# Designing a minibinder against a peptidyl-prolyl cis-trans isomerase

The target is peptidyl-prolyl cis-trans isomerase from Capnocytophaga canimorsus.

Target sequence: MNTYVDSEHGFKYHYIRQNPEATYTAKFGDIVTYTYGITNLEGKTIYEITPTPLVYYVDKEELFYGLRTALKILKENETARFFFPSEIAFGYHGDKNKIGSNQPIIVEVTVLKIEKEEKSTSENQQ

Starting binder sequence: DARLRAILKRYGLSPEPLARVLAAVRRVDPNTAEGRRRLEIRREVAEIFGITEAYEEARRALR

In silico complex, binder last:
Amino acid sequence: MNTYVDSEHGFKYHYIRQNPEATYTAKFGDIVTYTYGITNLEGKTIYEITPTPLVYYVDKEELFYGLRTALKILKENETARFFFPSEIAFGYHGDKNKIGSNQPIIVEVTVLKIEKEEKSTSENQQ
Amino acid sequence: DARLRAILKRYGLSPEPLARVLAAVRRVDPNTAEGRRRLEIRREVAEIFGITEAYEEARRALR
Repeated sequence: MNTYVDSEHGFKYHYIRQNPEATYTAKFGDIVTYTYGITNLEGKTIYEITPTPLVYYVDKEELFYGLRTALKILKENETARFFFPSEIAFGYHGDKNKIGSNQPIIVEVTVLKIEKEEKSTSENQQ
Repeated sequence: DARLRAILKRYGLSPEPLARVLAAVRRVDPNTAEGRRRLEIRREVAEIFGITEAYEEARRALR
């Protein structure tokens, strides 16, 4: 039996791999290196896990709400499976490809690295 | 169950379609990595939606 976390954003998730040594989660402007894959509720693959890691500049780029949130939940070297209702994923319009209207999805996310946003030299010397 | 109904509504699901999907477990090959992952995910869905007993019963009835 997995321990499912109820997020305040209306979805459930559980960790596949936790990193007890990590304490930092990404903030606005940080750079997250990650991979993800998507299945339907039957576990059938819709999108394979990305073979090359992706880079997300937190809240400086568009991602569907669930994934954007997931990347701020996971710490470095953590993997979790997120169960998104459609309104947290691609909603009524779907993704205009393999995910149709009002489809819940399951997204397995791994965060490989979190890099803090680089600050100006004057700010760093305070 | 009001909890189950609320969860199903949040995910936009009806209990009968979901039960049919999970009960179709025999369409998955448990001897492959893909099949094992699909079975794992179906168990997780059953746990989230509170239908674990029905799912496990359907699993046992297959063999």

All structures and binding outcomes here are model predictions, so experiments might show something different.

## Glu44Lys/Ile48Leu

Problem: The binder's Glu44 forms a salt bridge with target Arg81 and hydrogen-bonds to target Asn2 and His14. Binder Ile48 rests against target Tyr4, Lys12 and Phe83. What is the predicted effect of Glu44Lys/Ile48Leu on binding?

Solution: Strongly negative. The mutant finds no reliable placement, plausibly because lysine brings a positive charge up to target Arg81. The starting design remains the incumbent, the best so far.

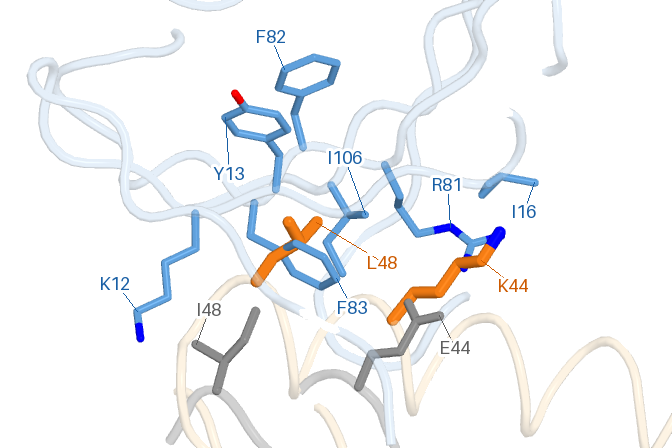
Glu44Lys/Ile48Leu laid onto the incumbent's pose, with old side chains gray, new ones orange and target residues, including Lys12, Arg81 and Phe83, blue. The close-ups each come from a single predicted structure, whose polar contacts are dashed; some don't hold up in repeat predictions, and the text doesn't count them.

## Arg10Leu/Ile41Val/Arg42Asn/Val45Ile

Problem: In the binder, Arg10 touches target Gly10, Ile41 meets target Gly43 and Arg81, Arg42 hydrogen-bonds to target Glu42's backbone, and Val45 contacts target Leu41. True or false: this mutant is predicted to outperform the incumbent.

Solution: False; it does far worse, and its position is uncertain. Even conservative substitutions may upset a close fit, though no single one can be blamed.

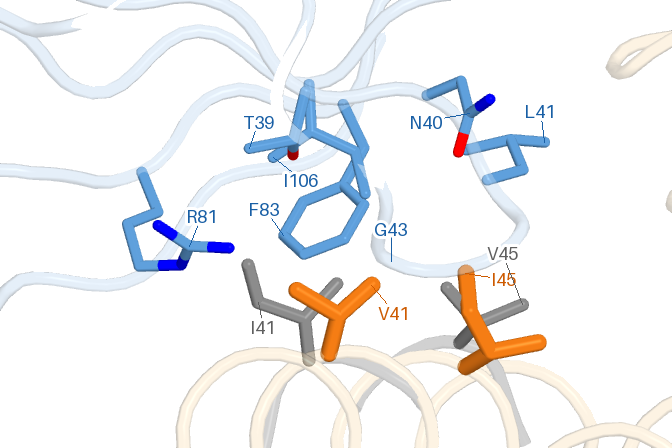
Ile41Val/Val45Ile near target Leu41, Gly43, Arg81 and Phe83.

## Arg10Tyr/Glu44Asn

Problem: Binder Arg10 lies against target Gly10, while binder Glu44 pairs with target Arg81. How does Arg10Tyr/Glu44Asn stack up against the incumbent on predicted binding?

Solution: Behind it. The new tyrosine makes no lasting contact. The asparagine hydrogen-bonds to target Tyr4 and Arg81, but a neutral amide probably cannot make up for the salt bridge.

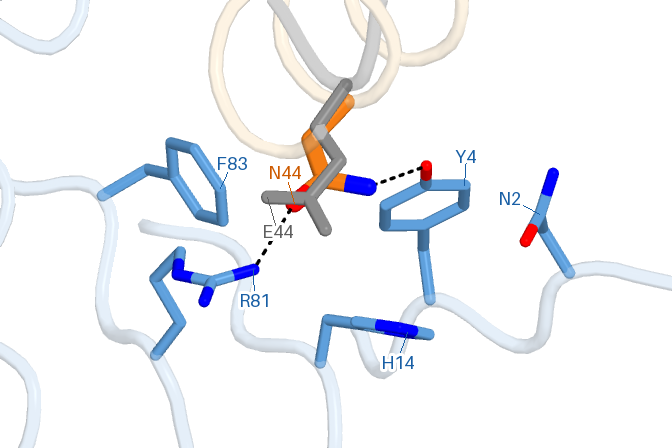
Glu44Asn among target Tyr4, His14, Arg81 and Phe83.

## Ala24Asp/Ile51Leu

Problem: Neither Ala24, in the binder's second helix, nor Ile51, in its fourth, consistently touches the target. State whether Ala24Asp/Ile51Leu is predicted to be favourable or unfavourable for binding.

Solution: Highly favourable, and this mutant becomes the incumbent. Neither new residue holds a target contact, though binder Glu34 gains a hydrogen bond to target Thr45. The contacts hardly explain so large a gain, which may be indirect.

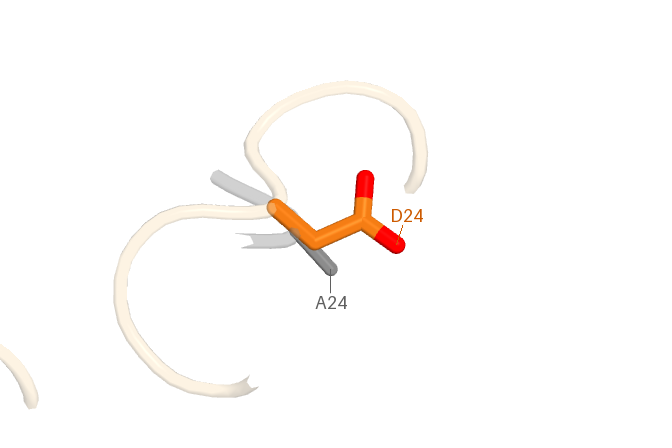
Ala24Asp, with no target residue close enough to draw.

## Ile7Glu/Arg10Trp/Glu34Gln/Arg37Ile

Problem: In the binder's first helix, Ile7 touches target Lys12 and Arg10 touches target Gly10 and Pro85. Binder Glu34 and Arg37 hydrogen-bond to target Thr45. What is the expected effect of these substitutions on binding?

Solution: Neutral, so the incumbent stays. The tryptophan hydrogen-bonds to target Gly10's backbone and covers target Pro85, Glu87 and Ile88. That may offset losing the bonds to target Thr45 and placing glutamate near the similarly charged target Asp6.

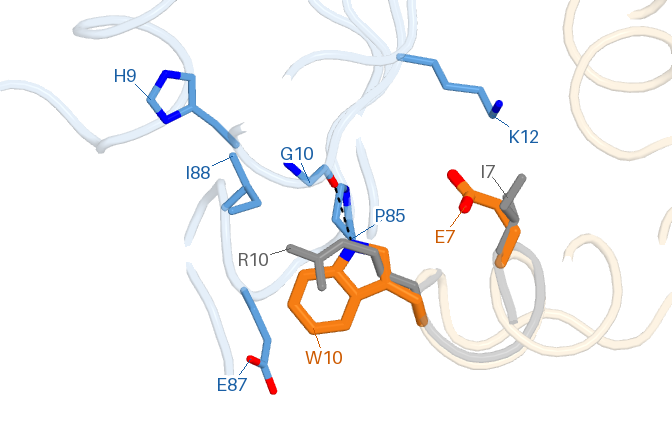
Ile7Glu/Arg10Trp beside target Gly10, Lys12, Pro85, Glu87 and Ile88.

## Glu40Lys/Glu47Gln

Problem: On the binder's third helix, Glu40 forms a salt bridge with target Arg81, while Glu47 touches target Met1 and hydrogen-bonds to target Tyr4. True or false: Glu40Lys/Glu47Gln beats the incumbent in modelled binding.

Solution: False; it falls far short. The glutamine keeps its bond to target Tyr4, but the lysine has no stable partner, and binder Glu44 loses contact with target Phe83. Reversing a charge near target Arg81 is the likeliest cost.

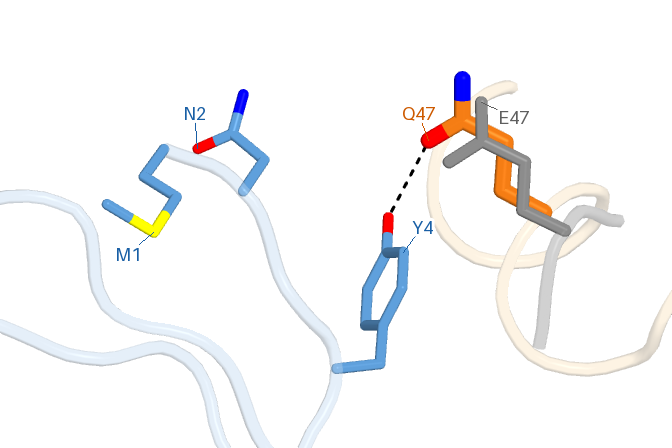
Glu47Gln with target Met1, Asn2 and Tyr4.

## Arg10Lys/Val21Ile

Problem: Binder Arg10 contacts target Gly10 and Pro85, and binder Val21 leans on target Glu42. Where does Arg10Lys/Val21Ile stand against the incumbent in predicted binding?

Solution: Far behind. Both positions disengage, and binder Tyr11 loses its hydrogen bonds to the backbone of target Lys12 and Phe83. These chemically mild substitutions seem to dislodge the tyrosine.

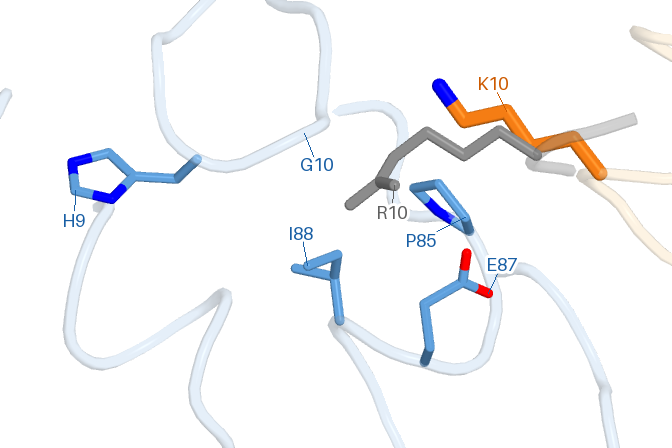
Arg10Lys near target Gly10, Pro85 and Glu87.

## Glu44Trp/Ile48Trp

Problem: Binder Glu44 and Ile48, a helical turn apart, both lie against target Tyr4 and Phe83. Is Glu44Trp/Ile48Trp expected to be favourable or unfavourable for binding?

Solution: Very unfavourable, with no convincing bound arrangement. Two bulky rings probably crowd this patch, and neither supplies a negative charge for target Arg81.

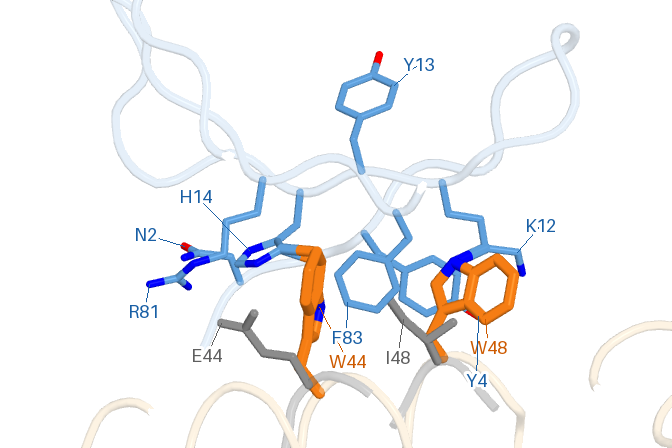
Glu44Trp/Ile48Trp with target Tyr4, His14, Arg81 and Phe83.

## Val45Trp/Glu47Val

Problem: Binder Val45 sits against target Leu41 and Phe83, and binder Glu47 hydrogen-bonds to target Tyr4. What effect does Val45Trp/Glu47Val have on computed binding?

Solution: A large negative one, and the complex cannot be modelled with confidence. Tryptophan may be too big for the space at 45, while valine at 47 cannot form a side-chain hydrogen bond.

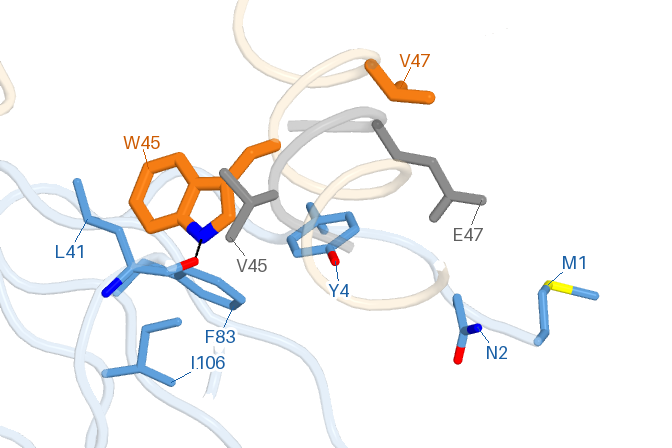
Val45Trp/Glu47Val beside target Met1, Tyr4, Leu41 and Phe83.

## Asp1Asn/Ile48Leu

Problem: The binder's terminal Asp1 has no regular target partner, whereas its Ile48 touches target Tyr4, Lys12 and Phe83. True or false: Asp1Asn/Ile48Leu is predicted to bind better than the incumbent.

Solution: False; it underperforms. The leucine keeps those neighbours and adds a backbone hydrogen bond to target Lys12, but binder Glu44 slips off target Phe83. Leucine's different branching may disturb the adjacent packing.

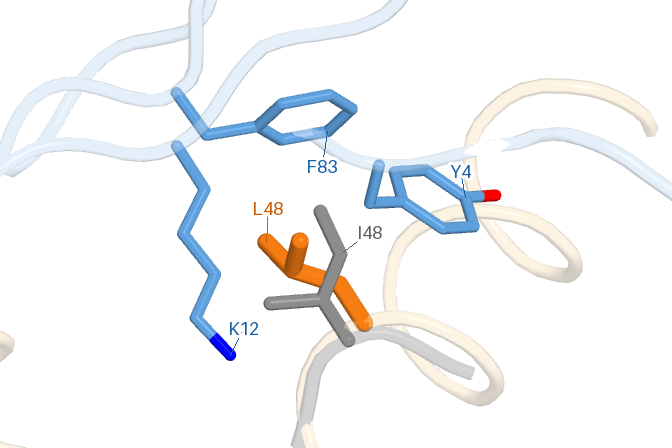
Ile48Leu against target Tyr4, Lys12 and Phe83.

## Ile7Lys/Arg42Lys/Glu44Ser/Val45Leu

Problem: The binder's Ile7, Arg42, Glu44 and Val45 have partners that include target Lys12, Glu42, Arg81 and Leu41, respectively. How does this mutant compare with the incumbent on expected binding?

Solution: It trails badly and has no well-defined pose. Serine gives up the salt bridge, and lysine at 7 may repel target Lys12, but the contributions cannot be separated.

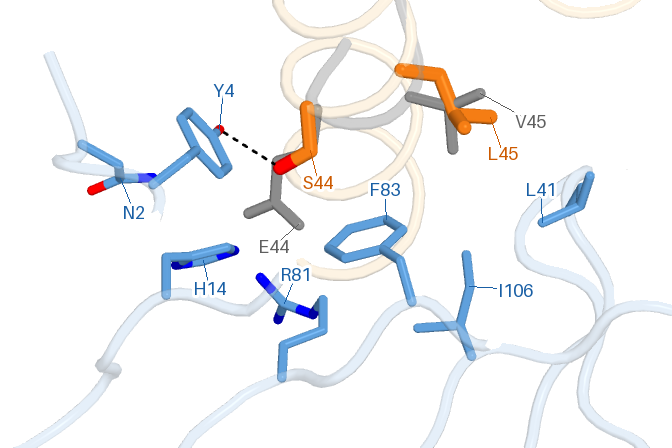
Glu44Ser/Val45Leu near target His14, Leu41, Arg81 and Phe83.

## Glu44Ile/Val45Leu

Problem: Binder Glu44 makes polar contacts with target Asn2, His14 and Arg81, and binder Val45 touches target Leu41 and Phe83. State whether Glu44Ile/Val45Leu helps or harms predicted binding.

Solution: It does great harm. The leucine keeps valine's partners and the isoleucine touches target His14 and Phe83, but the polar bonds at 44 vanish. Gains elsewhere, including a salt bridge from binder Arg10 to target Glu87, apparently cannot compensate.

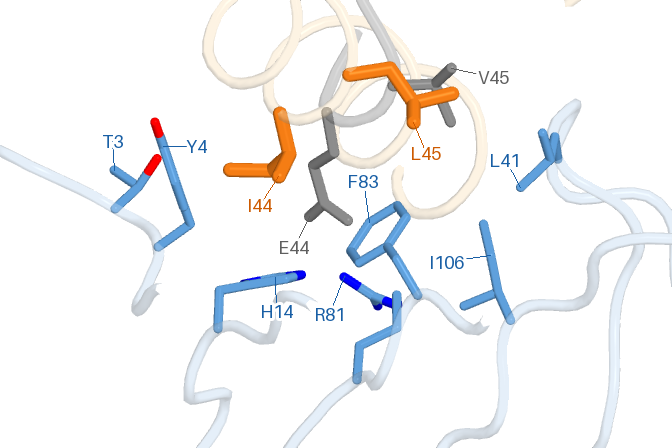
Glu44Ile/Val45Leu among target His14, Leu41, Arg81 and Phe83.

## Tyr11Lys/Leu13Trp/Glu44Ile/Val45Met

Problem: Binder Tyr11 hydrogen-bonds to the backbone of target Lys12 and Phe83. The binder's Leu13, in a loop, and Val45 touch target Leu41, while its Glu44 pairs with target Arg81. What is the predicted effect of substituting all four?

Solution: Sharply negative. No dependable complex emerges, perhaps because polar anchors disappear just as larger side chains crowd target Leu41.

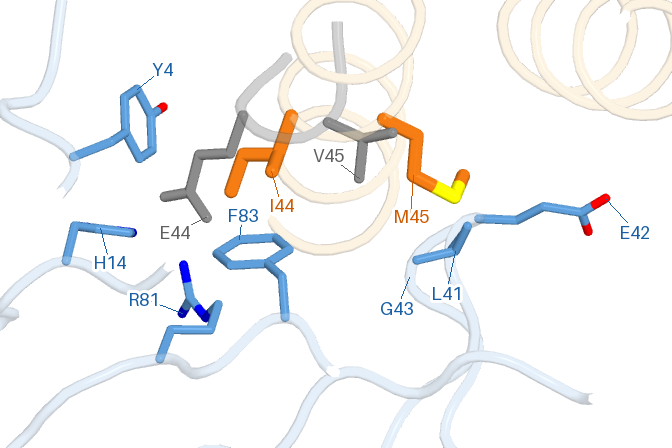
Glu44Ile/Val45Met laid onto the incumbent's pose, near target His14, Leu41, Arg81 and Phe83.

## Arg10Leu/Glu44Pro

Problem: Binder Arg10 meets target Gly10 and Pro85, and binder Glu44 nestles among target Tyr4, His14, Arg81 and Phe83. True or false: Arg10Leu/Glu44Pro is expected to outperform the incumbent.

Solution: False; it does worse. The binder shifts, putting the leucine on target Gln103 and Pro104 and the proline on target Tyr4 and Phe83. Losing the salt bridge at 44 and binder Tyr11's bonds to the target backbone probably contributes.

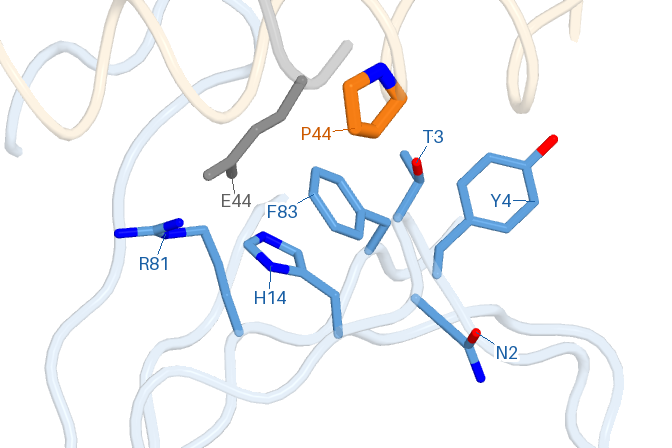
Glu44Pro with target Tyr4, His14, Arg81 and Phe83.

## Ile7Leu/Ala33Pro

Problem: Binder Ile7 touches target Lys12, while Ala33, early in the binder's third helix, has no persistent target contact. How does Ile7Leu/Ala33Pro stack up on predicted binding?

Solution: Ahead of the incumbent, which it replaces. Contacts at both positions are unchanged and do not explain the gain. Proline might stiffen the start of the helix, or leucine might fit more comfortably.

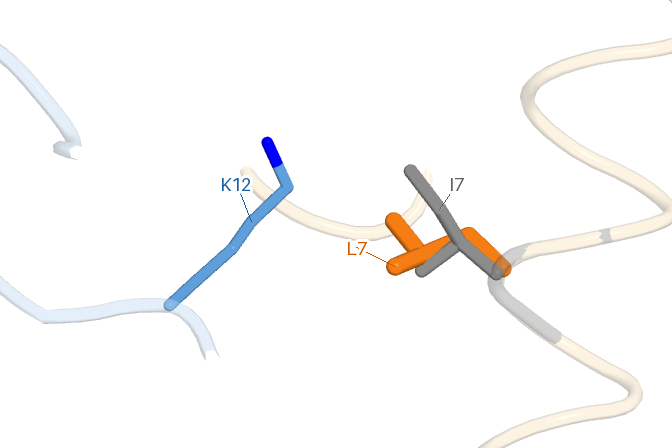
Ile7Leu beside target Lys12.

## Tyr11Phe/Arg38Glu/Glu44Asn/Glu47Leu

Problem: In the binder, Tyr11 bonds to the target backbone, Arg38 lies over target Gly43 and Lys44, Glu44 pairs with target Arg81, and Glu47 bonds to target Tyr4. Are these substitutions favourable or unfavourable for modelled binding?

Solution: Deeply unfavourable, leaving the binder's placement unresolved. Phenylalanine lacks tyrosine's hydroxyl, and removing that along with both glutamates likely strips away too many polar contacts.

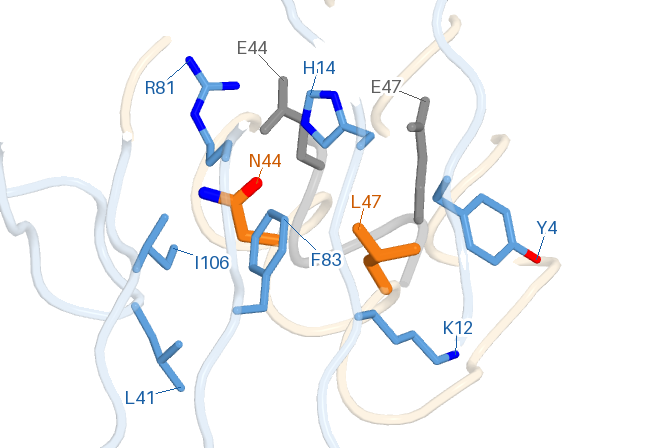
Glu44Asn/Glu47Leu near target Tyr4, His14, Arg81 and Phe83.

## Tyr11Trp/Val21Ser/Leu22Gln/Glu44Pro

Problem: Binder Tyr11 lies along target Phe83, Phe84 and Pro85. The binder's Val21 touches target Glu42, its Leu22 grazes target Leu41, and its Glu44 pairs with target Arg81. What is the expected effect of this mutant on binding?

Solution: Heavily negative, with no trustworthy pose. Possible causes include an oversized ring at 11, lost hydrophobic packing in the second helix and a proline in the middle of the third.

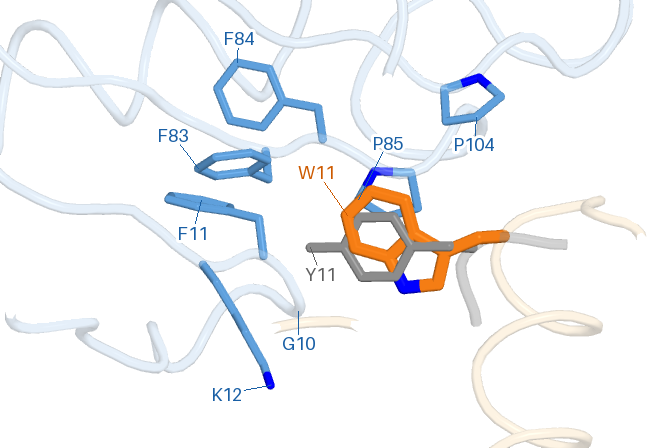
Tyr11Trp with target Lys12, Phe83, Phe84 and Pro85.

## Arg3Glu/Pro17Glu/Asp24Ala/Arg42Met

Problem: Binder Arg3, Pro17 and Asp24 make no sustained target contact, while binder Arg42 touches target Glu42 and hydrogen-bonds to its backbone. True or false: this mutant surpasses the incumbent in predicted binding.

Solution: True, and it becomes the incumbent. The methionine and the restored alanine both rest on target Glu42. Binder Arg38 takes over the backbone hydrogen bond and adds a salt bridge to that same glutamate, which may explain why the arginine at 42 can be spared.

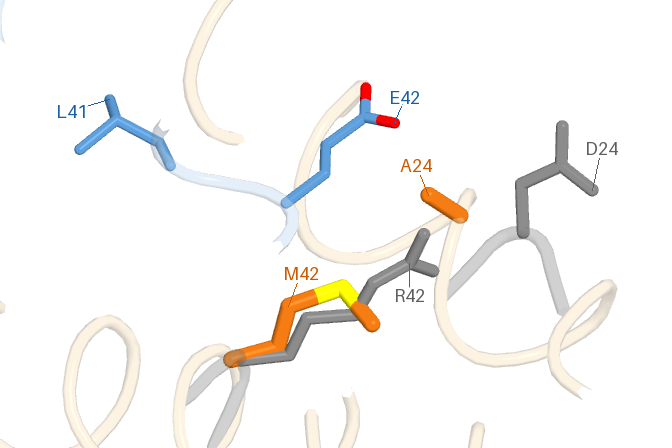
Asp24Ala/Arg42Met beside target Leu41 and Glu42.

## Tyr11Lys/Arg20Lys

Problem: Binder Tyr11 hydrogen-bonds to the backbone of target Lys12 and Phe83, whereas binder Arg20 only brushes target Glu42. How does Tyr11Lys/Arg20Lys fare against the incumbent on computed binding?

Solution: Far behind. Lysine at 11 finds no steady partner, and binder Leu7, Arg10 and Val21 also lose contacts. Since position 20 remains marginal, losing the tyrosine's ring and hydroxyl is the probable cause.

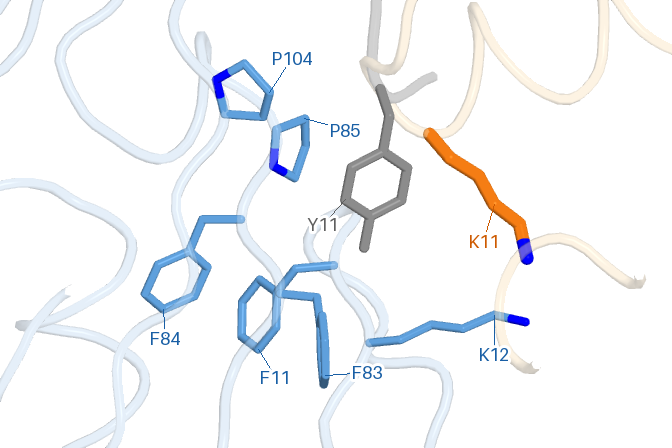
Tyr11Lys near target Lys12, Phe83, Phe84 and Pro85.

## The resulting design and its lessons

The best design carries Arg3Glu/Ile7Leu/Pro17Glu/Ala33Pro/Arg42Met/Ile51Leu, with position 24 back to alanine. It is predicted to bind far better than the start, through a confidently modelled interface.

Final binder sequence: DAELRALLKRYGLSPEELARVLAAVRRVDPNTPEGRRRLEIMREVAEIFGLTEAYEEARRALR

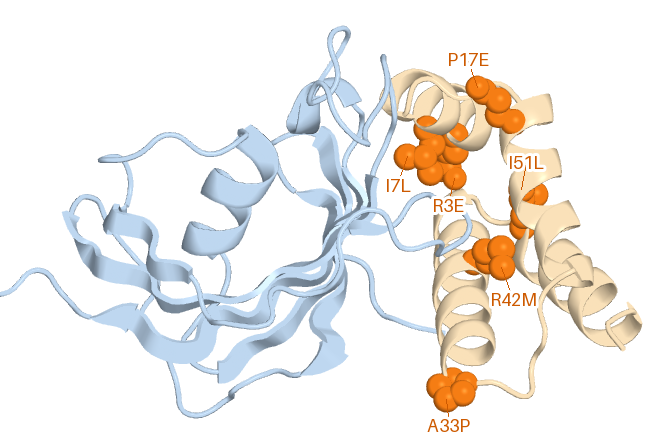
The whole final complex, with the target pale blue, the binder pale orange and side chains that differ from the start as orange spheres.

The predictions favour two binder anchors. Tyr11 lays its ring along target Phe83, Phe84 and Pro85 while hydrogen-bonding to the target backbone. Glu44 bonds to target His14 and, with binder Glu40, complements the charge of target Arg81. Every mutant that replaces either anchor fares worse, although each also carries other substitutions.

Around these, the models favour compact hydrophobic side chains at binder positions 21, 41, 45 and 48, and polar partners for target Tyr4 and Thr45, supplied by binder Glu47 and Arg37. Target Glu42 appears well served by a salt bridge from binder Arg38 and nonpolar contact from binder Val21, Ala24 and Met42.

The predictions argue against positive charge near target Arg81, bulky rings at binder positions 44, 45 and 48, and assuming that a conservative interface substitution is harmless. The predicted gains come from groups of substitutions at or beyond the edge of the interface that leave the anchors intact.